The starting design was an 89-residue helical minibinder modelled against a Halobacterial output domain-containing protein from an unclassified Streptomyces. Its first helix lay across the target and supplied most of the interface, with the second helix along one edge. All structures and binding effects described here were computed, and none was measured experimentally.

Target sequence: MSAVETCAASHHARRITKALDGTSDPTPSHVEDALRGLGYLDERIHGVRRSGEKVTFVLDLRVMGGQLCLSGSTTGTRTAIEPYGASVEVDCADVRRRG

Starting binder sequence: SDDKIEFLIREIAFILKDMIKRLAKAAEKGDDGNPEKIKERARRLFKEIVKEAGLEDEEEEELIEEMGSEMINIGFKFAIELFKRLRKR

Predicted structure:
């Protein structure tokens, strides 16, 4: 990923973490609503599902031929965001995280 | 510096694209959604991103926020006009 995309990933991750932390026992719907509240389009939000005590999701942040995707998980008290690249011909959710 | 400016250009493009898509969806449903609320959300988001970018020069920060707001207003007006003309009443 480019330096610009790395900067963007950090910026988005900080905003997402602030929005998701502080909620005990988050649900997929809660996470979707929080992401929508941050301004992300539904079509950028993928794979929001419960996995054990975590809710996991993928965000497609690609614009202007970029490749930036985010893989996220949250327990409500801790959120982890991992950026990765995906070609524009493939959905972010269809690409295994690289990292 | 220049990396921060390029980052901000990327983010305004991201915001504009998403704002236009939200406006198109509202127009497609034919509902009376609140296009002004969609625009205001875009302006607020860009303002937050500029603040979080940590620009050292306050004059540069204010200029970029103003330029971003103008771009959002232009994109909004363009999208609204196109949807009115292409949708036919």
């Amino acid at each position: 990923m480019s330096a610009v995309e790395t900067c963007a990933a950090s910026h988005h991750a900080r905003r997402i973490t602030k929005a998701l932390d502080g909620t005990s026992d988050p649900t997929p719907s809660h996470v979707e609503d929080a992401l929508r509240g941050l301004g992300y389009l539904d079509e950028r939000i993928h794979g929001v599902r419960r996995s054990g005590e975590k809710v996991t999701f993928v965000l497609d942040l690609r614009v202007m031929g970029g490749q930036l995707c985010l893989s996220g998980s949250t327990t409500g008290t801790r959120t982890a965001i991992e950026p990765y690249g995906a070609s524009v011909e493939v959905d972010c959710a269809d690409v295994r995280r690289r990292g | 510096s220049d990396d921060k400016i390029e980052f901000l250009i990327r983010e305004i493009a991201f915001i504009l694209k998403d704002m236009i898509k939200r406006l198109a969806k509202a127009a497609e449903k034919g509902d009376d959604g609140n296009p002004e609320k969609i625009k205001e959300r875009a302006r607020r988001l860009f303002k937050e991103i500029v603040k979080e970018a940590g620009l050292e020069d306050e004059e540069e920060e204010e200029l970029i926020e103003e330029m971003g707001s103008e771009m959002i207003n232009i994109g909004f007006k363009f999208a609204i006009e196109l949807f009115k003309r292409l949708r036919k009443r």

On the binder's first helix, Phe7, Arg10 and Glu11 faced the target helix spanning Val4 to His12, Phe14 reached toward target Leu61 and Val63, and Asp18 and Lys25 paired with target Arg44 and Glu43, respectively. The second helix met target His11, Arg15 and Arg36.

Round 1 combined F7I, R10Q and L45R, and the variant was expected to be a much weaker binder than the start. Binder Phe7 had rested on target Cys7, Ala8 and His11, binder Arg10 had hydrogen-bonded to the backbone of target Leu61, and binder Leu45 had grazed target Arg15. The variant could not be placed reliably, and no single mutation could be blamed.

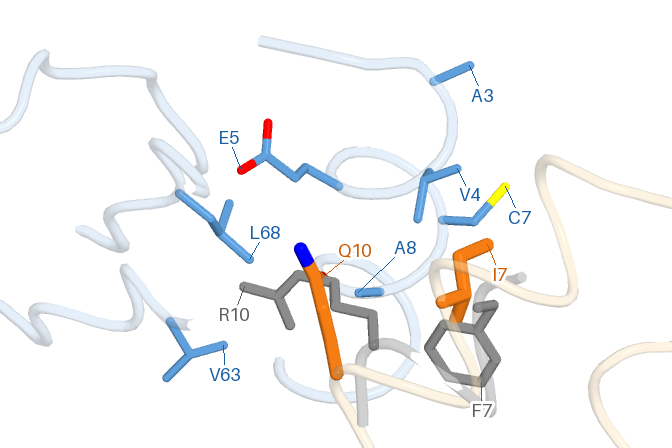
R10Q and F7I near target Val4, Cys7, Ala8 and Val63, with old side chains gray, new ones orange and target residues blue. Throughout, dashed lines are the polar contacts of just the one model drawn; only those that persist from model to model count as bonds in the text.

Round 2 made F14L in the first helix, giving what was expected to be a stronger binder. Phenylalanine had touched target His12, Tyr40, Arg44, Leu61 and Val63, whereas leucine kept only Val63. Elsewhere, binder Glu52 gained a salt bridge to target Arg15. The smaller hydrophobic side chain may have let the helices settle more comfortably, although the local contacts did not explain the gain. This variant became the running best.

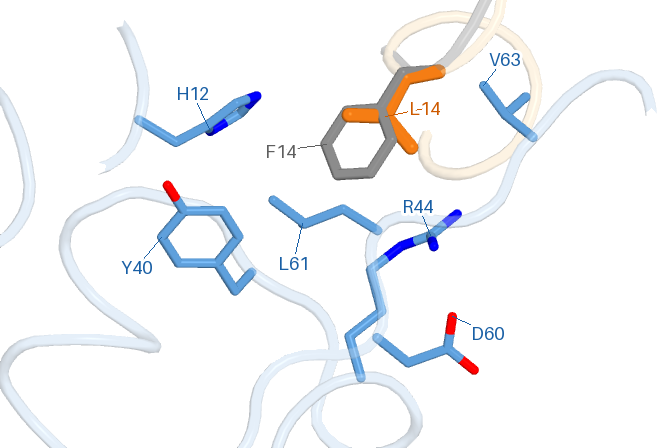
F14L among target His12, Tyr40, Arg44, Leu61 and Val63.

In round 3, R22W was expected to make a weaker binder than the running best. Binder Arg22, late in the first helix, had lain against target Leu41 and hydrogen-bonded to the backbone of target Gly39. Tryptophan retained only the Leu41 contact, and its rigid ring may have suited this loop less well than a flexible chain.

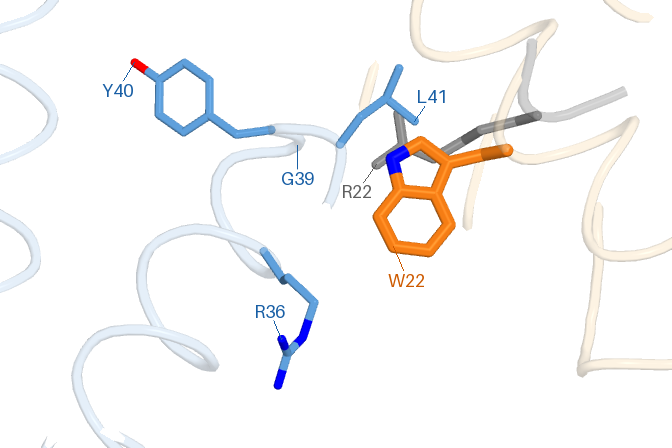
R22W beside target Gly39, Tyr40 and Leu41.

Round 4 introduced D3L, I49T and I80V, one in each helix, and the result was expected to be a much stronger binder. None of the original residues had held a steady target contact. Binder Leu3 now covered target Ala3 and Val4, a nonpolar patch better matched to leucine than to a charged aspartate. Binder Thr49 hydrogen-bonded to target Arg15, which lost its salt bridge to binder Glu48, while binder Val80 made no lasting contact. The individual contributions were not separated, and all three mutations joined F14L in the running best.

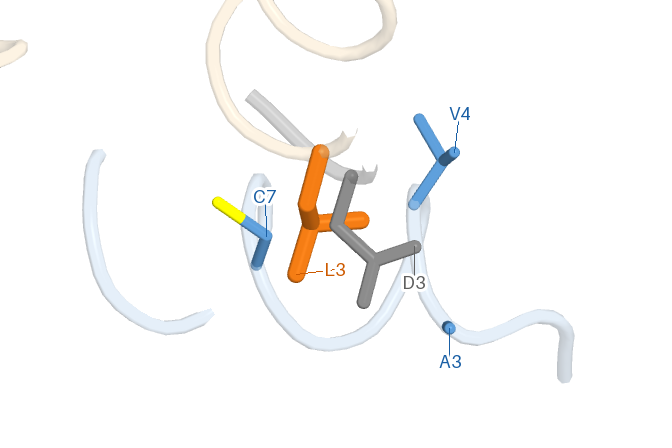
D3L beside target Ala3, Val4 and Cys7.

Round 5 placed L14A, K17H and D18P in the first helix, and a much weaker binder was expected. In the running best, Leu14 contacted target Arg44 and Val63, Lys17 only brushed them, and Asp18 formed a salt bridge with that same arginine. No dependable binding geometry emerged for the variant. Proline removed the negative charge and could also have distorted the helix.

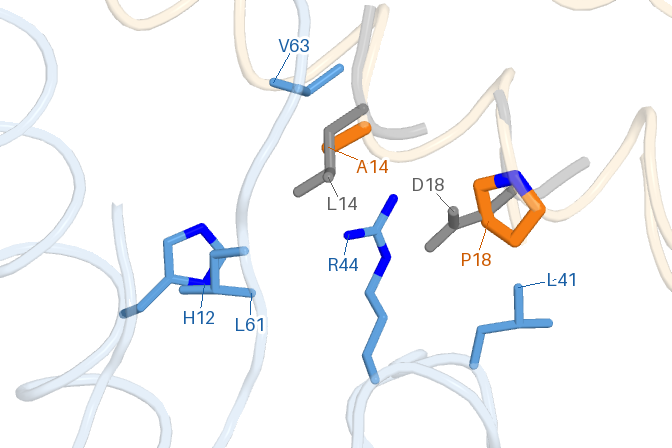
D18P and L14A, overlaid on the earlier pose, near target Leu41, Arg44 and Val63.

Round 6 tested L14A alone, which was also expected to be a much weaker binder. Its position on the target was uncertain, but a methyl group was probably too short to replace leucine against target Arg44 and Val63. Together with round 2, this suggested that the site preferred a hydrophobic side chain of intermediate size.

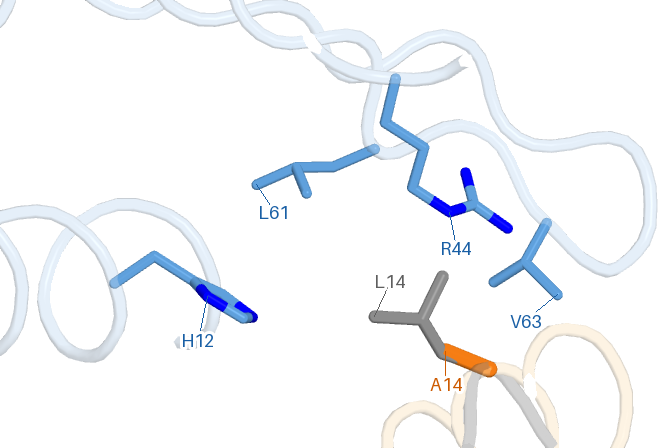
L14A, overlaid on the earlier pose, near target Arg44, Leu61 and Val63.

In round 7, R10A, R22Q and E48Q gave a design expected to be a much weaker binder. Binder Arg10 had lain across target Val4, Ala8 and Val63 while bonding to the Leu61 backbone; alanine merely grazed Val4. Both glutamines preserved their predecessors' contacts, making the loss of the Arg10 side chain the likeliest cause, though it was not isolated. A new salt bridge from binder Lys21 to target Glu43 and a backbone hydrogen bond between binder Glu52 and target His11 did not compensate.

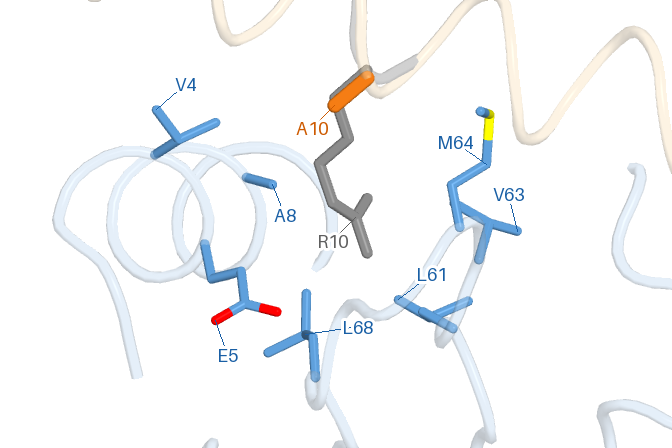
R10A near target Val4, Ala8, Leu61 and Val63.

Round 8 brought together E11I, R22L and R41F, and the variant was expected to be a much weaker binder. Binder Glu11 had hydrogen-bonded to target His12, binder Arg22 had touched target Leu41, and binder Arg41, on the second helix, had bonded to the backbone of target Arg36. The nonpolar replacements could form no side-chain hydrogen bonds, which may explain why no convincing complex was predicted.

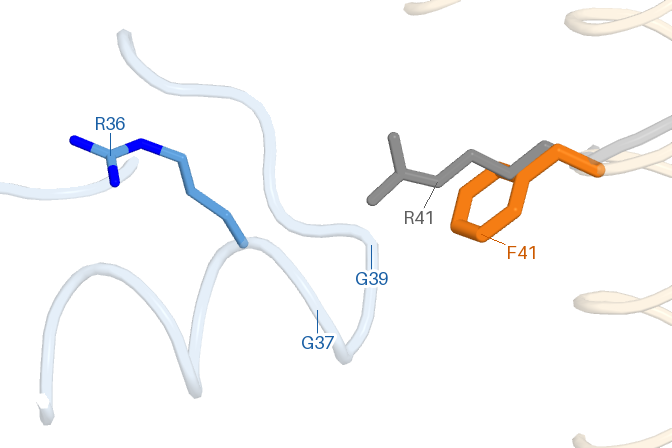
R41F, overlaid on the earlier pose, beside target Arg36, Gly37 and Gly39.

Round 9 made E11H, with a much weaker binder expected. The glutamate had both rested against target His12 and hydrogen-bonded to it, while the variant had no well-defined placement. Although histidine is polar, it presumably could not reproduce the carboxylate's charge and geometry.

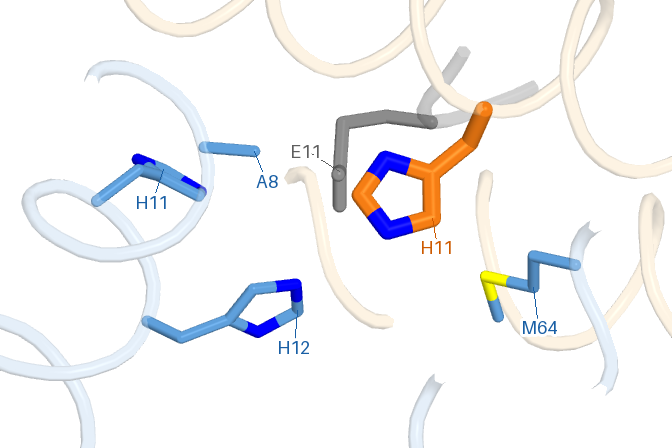
E11H near target Ala8, His11 and His12.

The round 10 mutation, E52H in the second helix, was expected to yield a much weaker binder. Binder Glu52 had leaned on target His11 and formed a salt bridge with target Arg15. A mostly neutral histidine would be a poor substitute in that pair, though the modelled complex was too uncertain to confirm this.

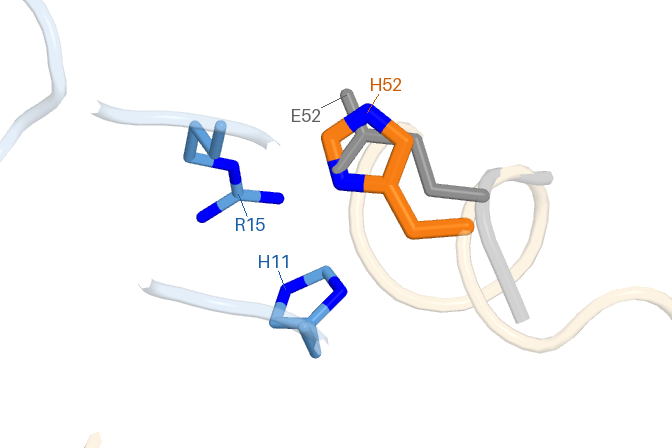
E52H, overlaid on the earlier pose, beside target His11 and Arg15.

Round 11 tried D18L, and this design was expected to be a much weaker binder. Binder Asp18 had sat against target Leu41 and Arg44, pairing with the arginine's charge. Leucine offered a nonpolar partner for target Leu41, yet no reliable arrangement was found, suggesting that the salt bridge mattered more than added hydrophobic surface.

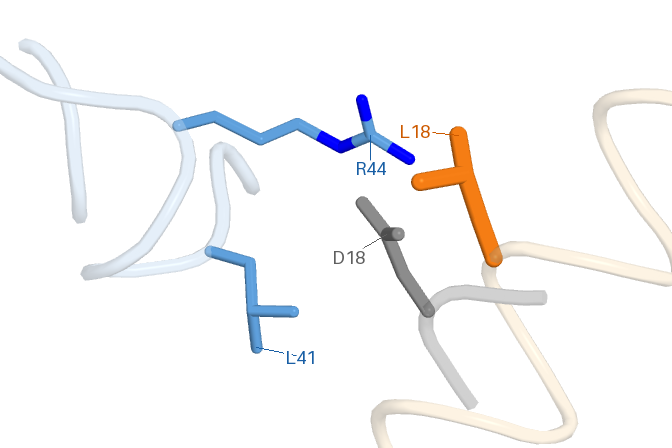
D18L, overlaid on the earlier pose, beside target Leu41 and Arg44.

In round 12, R10K was expected to produce a much weaker binder. The variant could not be positioned with confidence despite keeping the positive charge. Lysine lacks arginine's flat guanidinium group, which probably helped binder Arg10 cover target Val4, Ala8 and Val63 while reaching the backbone of target Leu61.

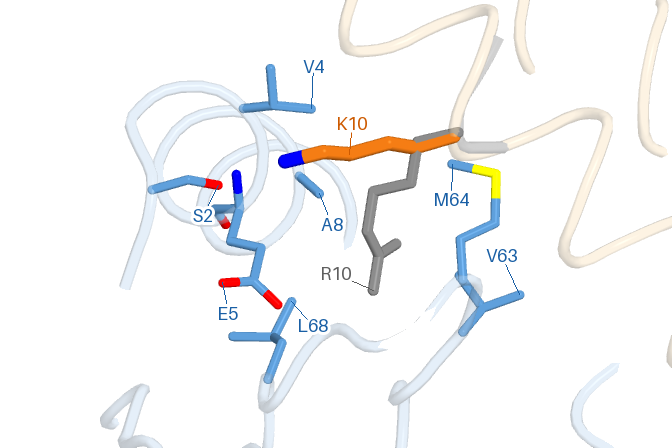
R10K, overlaid on the earlier pose, near target Val4, Ala8 and Val63.

Round 13 combined F7M, E48I and E52Q, and a much weaker binder was expected. The mutations removed the aromatic ring from target Cys7, Ala8 and His11, along with two negative charges near target Arg15. Binder Glu52 had formed the salt bridge there, whereas binder Glu48 had scarcely reached it. No trustworthy complex resulted, and the effects could not be separated.

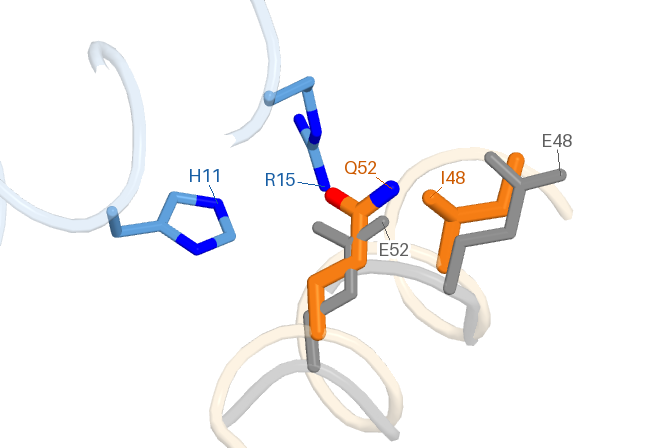
E52Q and E48I, overlaid on the earlier pose, beside target His11 and Arg15.

Round 14 introduced R22H, which was expected to give a weaker binder. Histidine touched target Leu41 just as arginine did in the running best, so the contacts did not explain the decline. As with tryptophan, a ring may have fitted this site poorly.

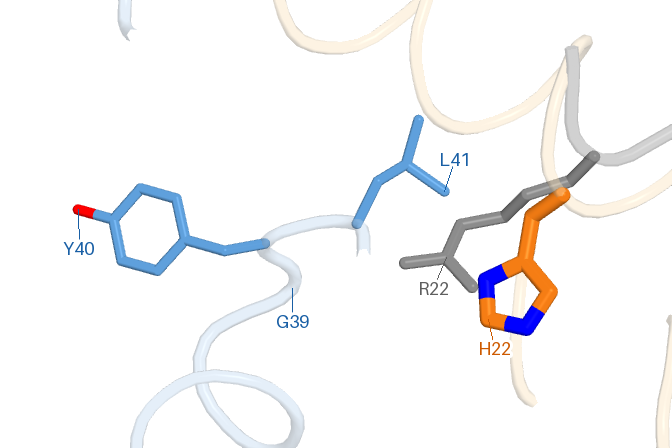
R22H beside target Gly39, Tyr40 and Leu41.

With R22M in round 15, the design was expected to be about as strong a binder as the running best. Methionine maintained the contact with target Leu41, implying that a long, flexible chain could serve here without a positive charge. The mutation was not carried forward.

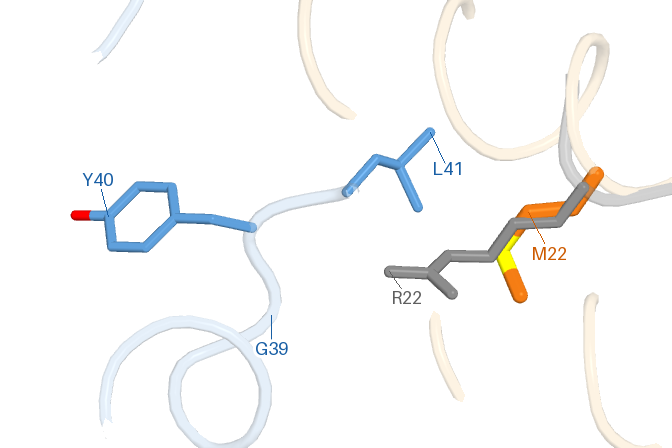
R22M beside target Gly39, Tyr40 and Leu41.

Round 16 made F7Q, E48D and T49R, and the result was expected to be a much weaker binder. Its placement was unresolved. Glutamine put a polar amide where binder Phe7 had covered target Cys7 and Ala8, and arginine put a like charge where binder Thr49 had bonded to target Arg15. Either could have hurt, and shortening the peripheral binder Glu48 may also have contributed.

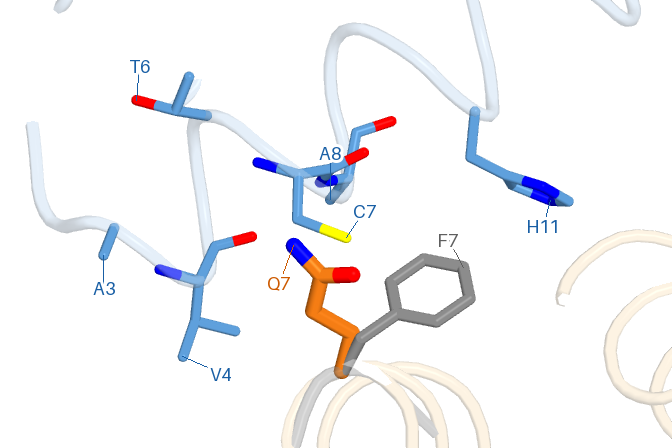
F7Q, overlaid on the earlier pose, near target Cys7, Ala8 and His11.

In round 17, L3K, E6V and L45Y were together expected to make a much weaker binder. Binder Leu3 and Glu6 had both contacted target Val4, and binder Leu45 had lightly touched target Arg15 and Leu38. The variant lacked a credible binding mode. Charge on the nonpolar patch and extra bulk on the second helix were both plausible causes.

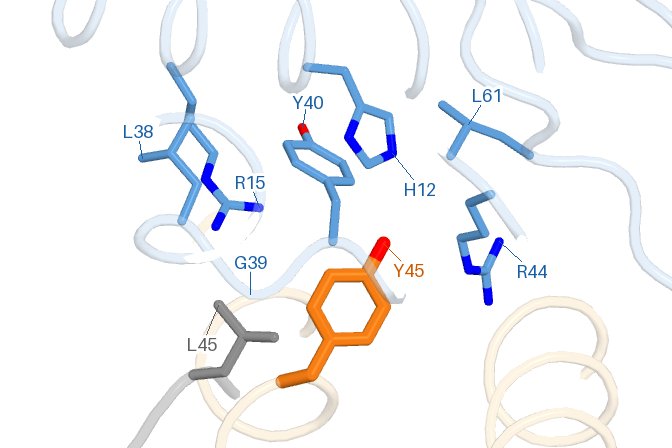
L45Y near target His12, Arg15, Leu38 and Tyr40.

Round 18 isolated L45Y, and this too was expected to be a much weaker binder. Like leucine, tyrosine only skimmed target Arg15 and Leu38. However, binder Glu11 lost its packing against target His12, and binder Arg41 lost its hydrogen bond to target Arg36. The larger side chain may therefore have disturbed how neighbouring parts of the interface were seated.

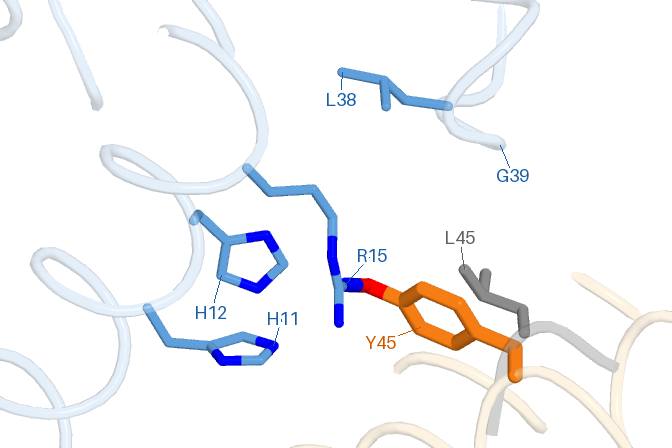
L45Y near target His12, Arg15 and Leu38.

Round 19 tested R10H, giving what was expected to be a weaker binder. Histidine stayed against target Val4 and Val63 but gave up target Ala8 and the backbone bond to target Leu61, which binder Leu14 now touched. The penalty was smaller than with lysine, perhaps because a flat ring preserved part of arginine's packing.

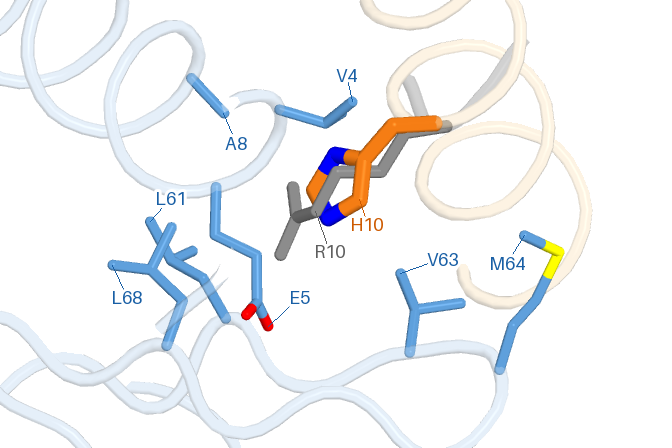
R10H near target Val4, Ala8, Leu61 and Val63.

The best design overall came from round 4 and carried D3L, F14L, I49T and I80V. It was expected to be a much stronger binder than the start, and its interface was predicted with confidence.

Final binder sequence: SDLKIEFLIREIALILKDMIKRLAKAAEKGDDGNPEKIKERARRLFKETVKEAGLEDEEEEELIEEMGSEMINIGFKFAVELFKRLRKR

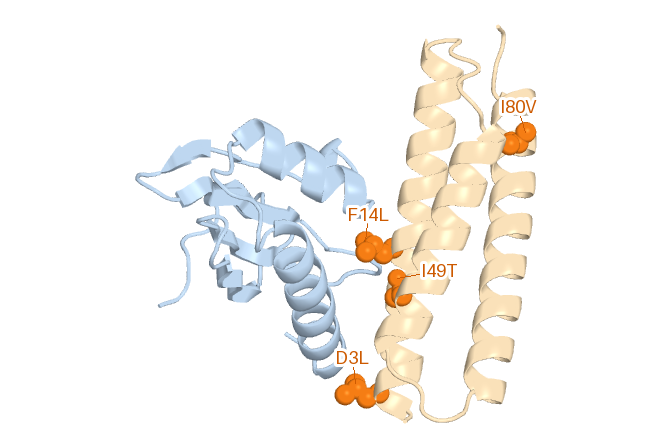
The whole final complex, with the target pale blue, the binder pale orange and the side chains changed by D3L, F14L, I49T and I80V as orange spheres.

Overall, the predictions favored a first helix with arginine at position 10 to reach the backbone of target Leu61, a medium-sized hydrophobic residue such as leucine at 14, and acidic residues at 11 and 18 facing target His12 and Arg44. On the second helix they favored glutamate at 52 opposite target Arg15. Binder Leu3 and Phe7 on the target's N-terminal helix, and the hydrogen bonds from binder Arg41 and Thr49, also appeared useful, although they were tested only in combinations. Binder position 22 accepted flexible arginine or methionine against target Leu41. The predictions argued against rings at 22, tyrosine at 45, alanine at 14, lysine or histidine at 10, and removal of the negative charge at 11, 18 or 52.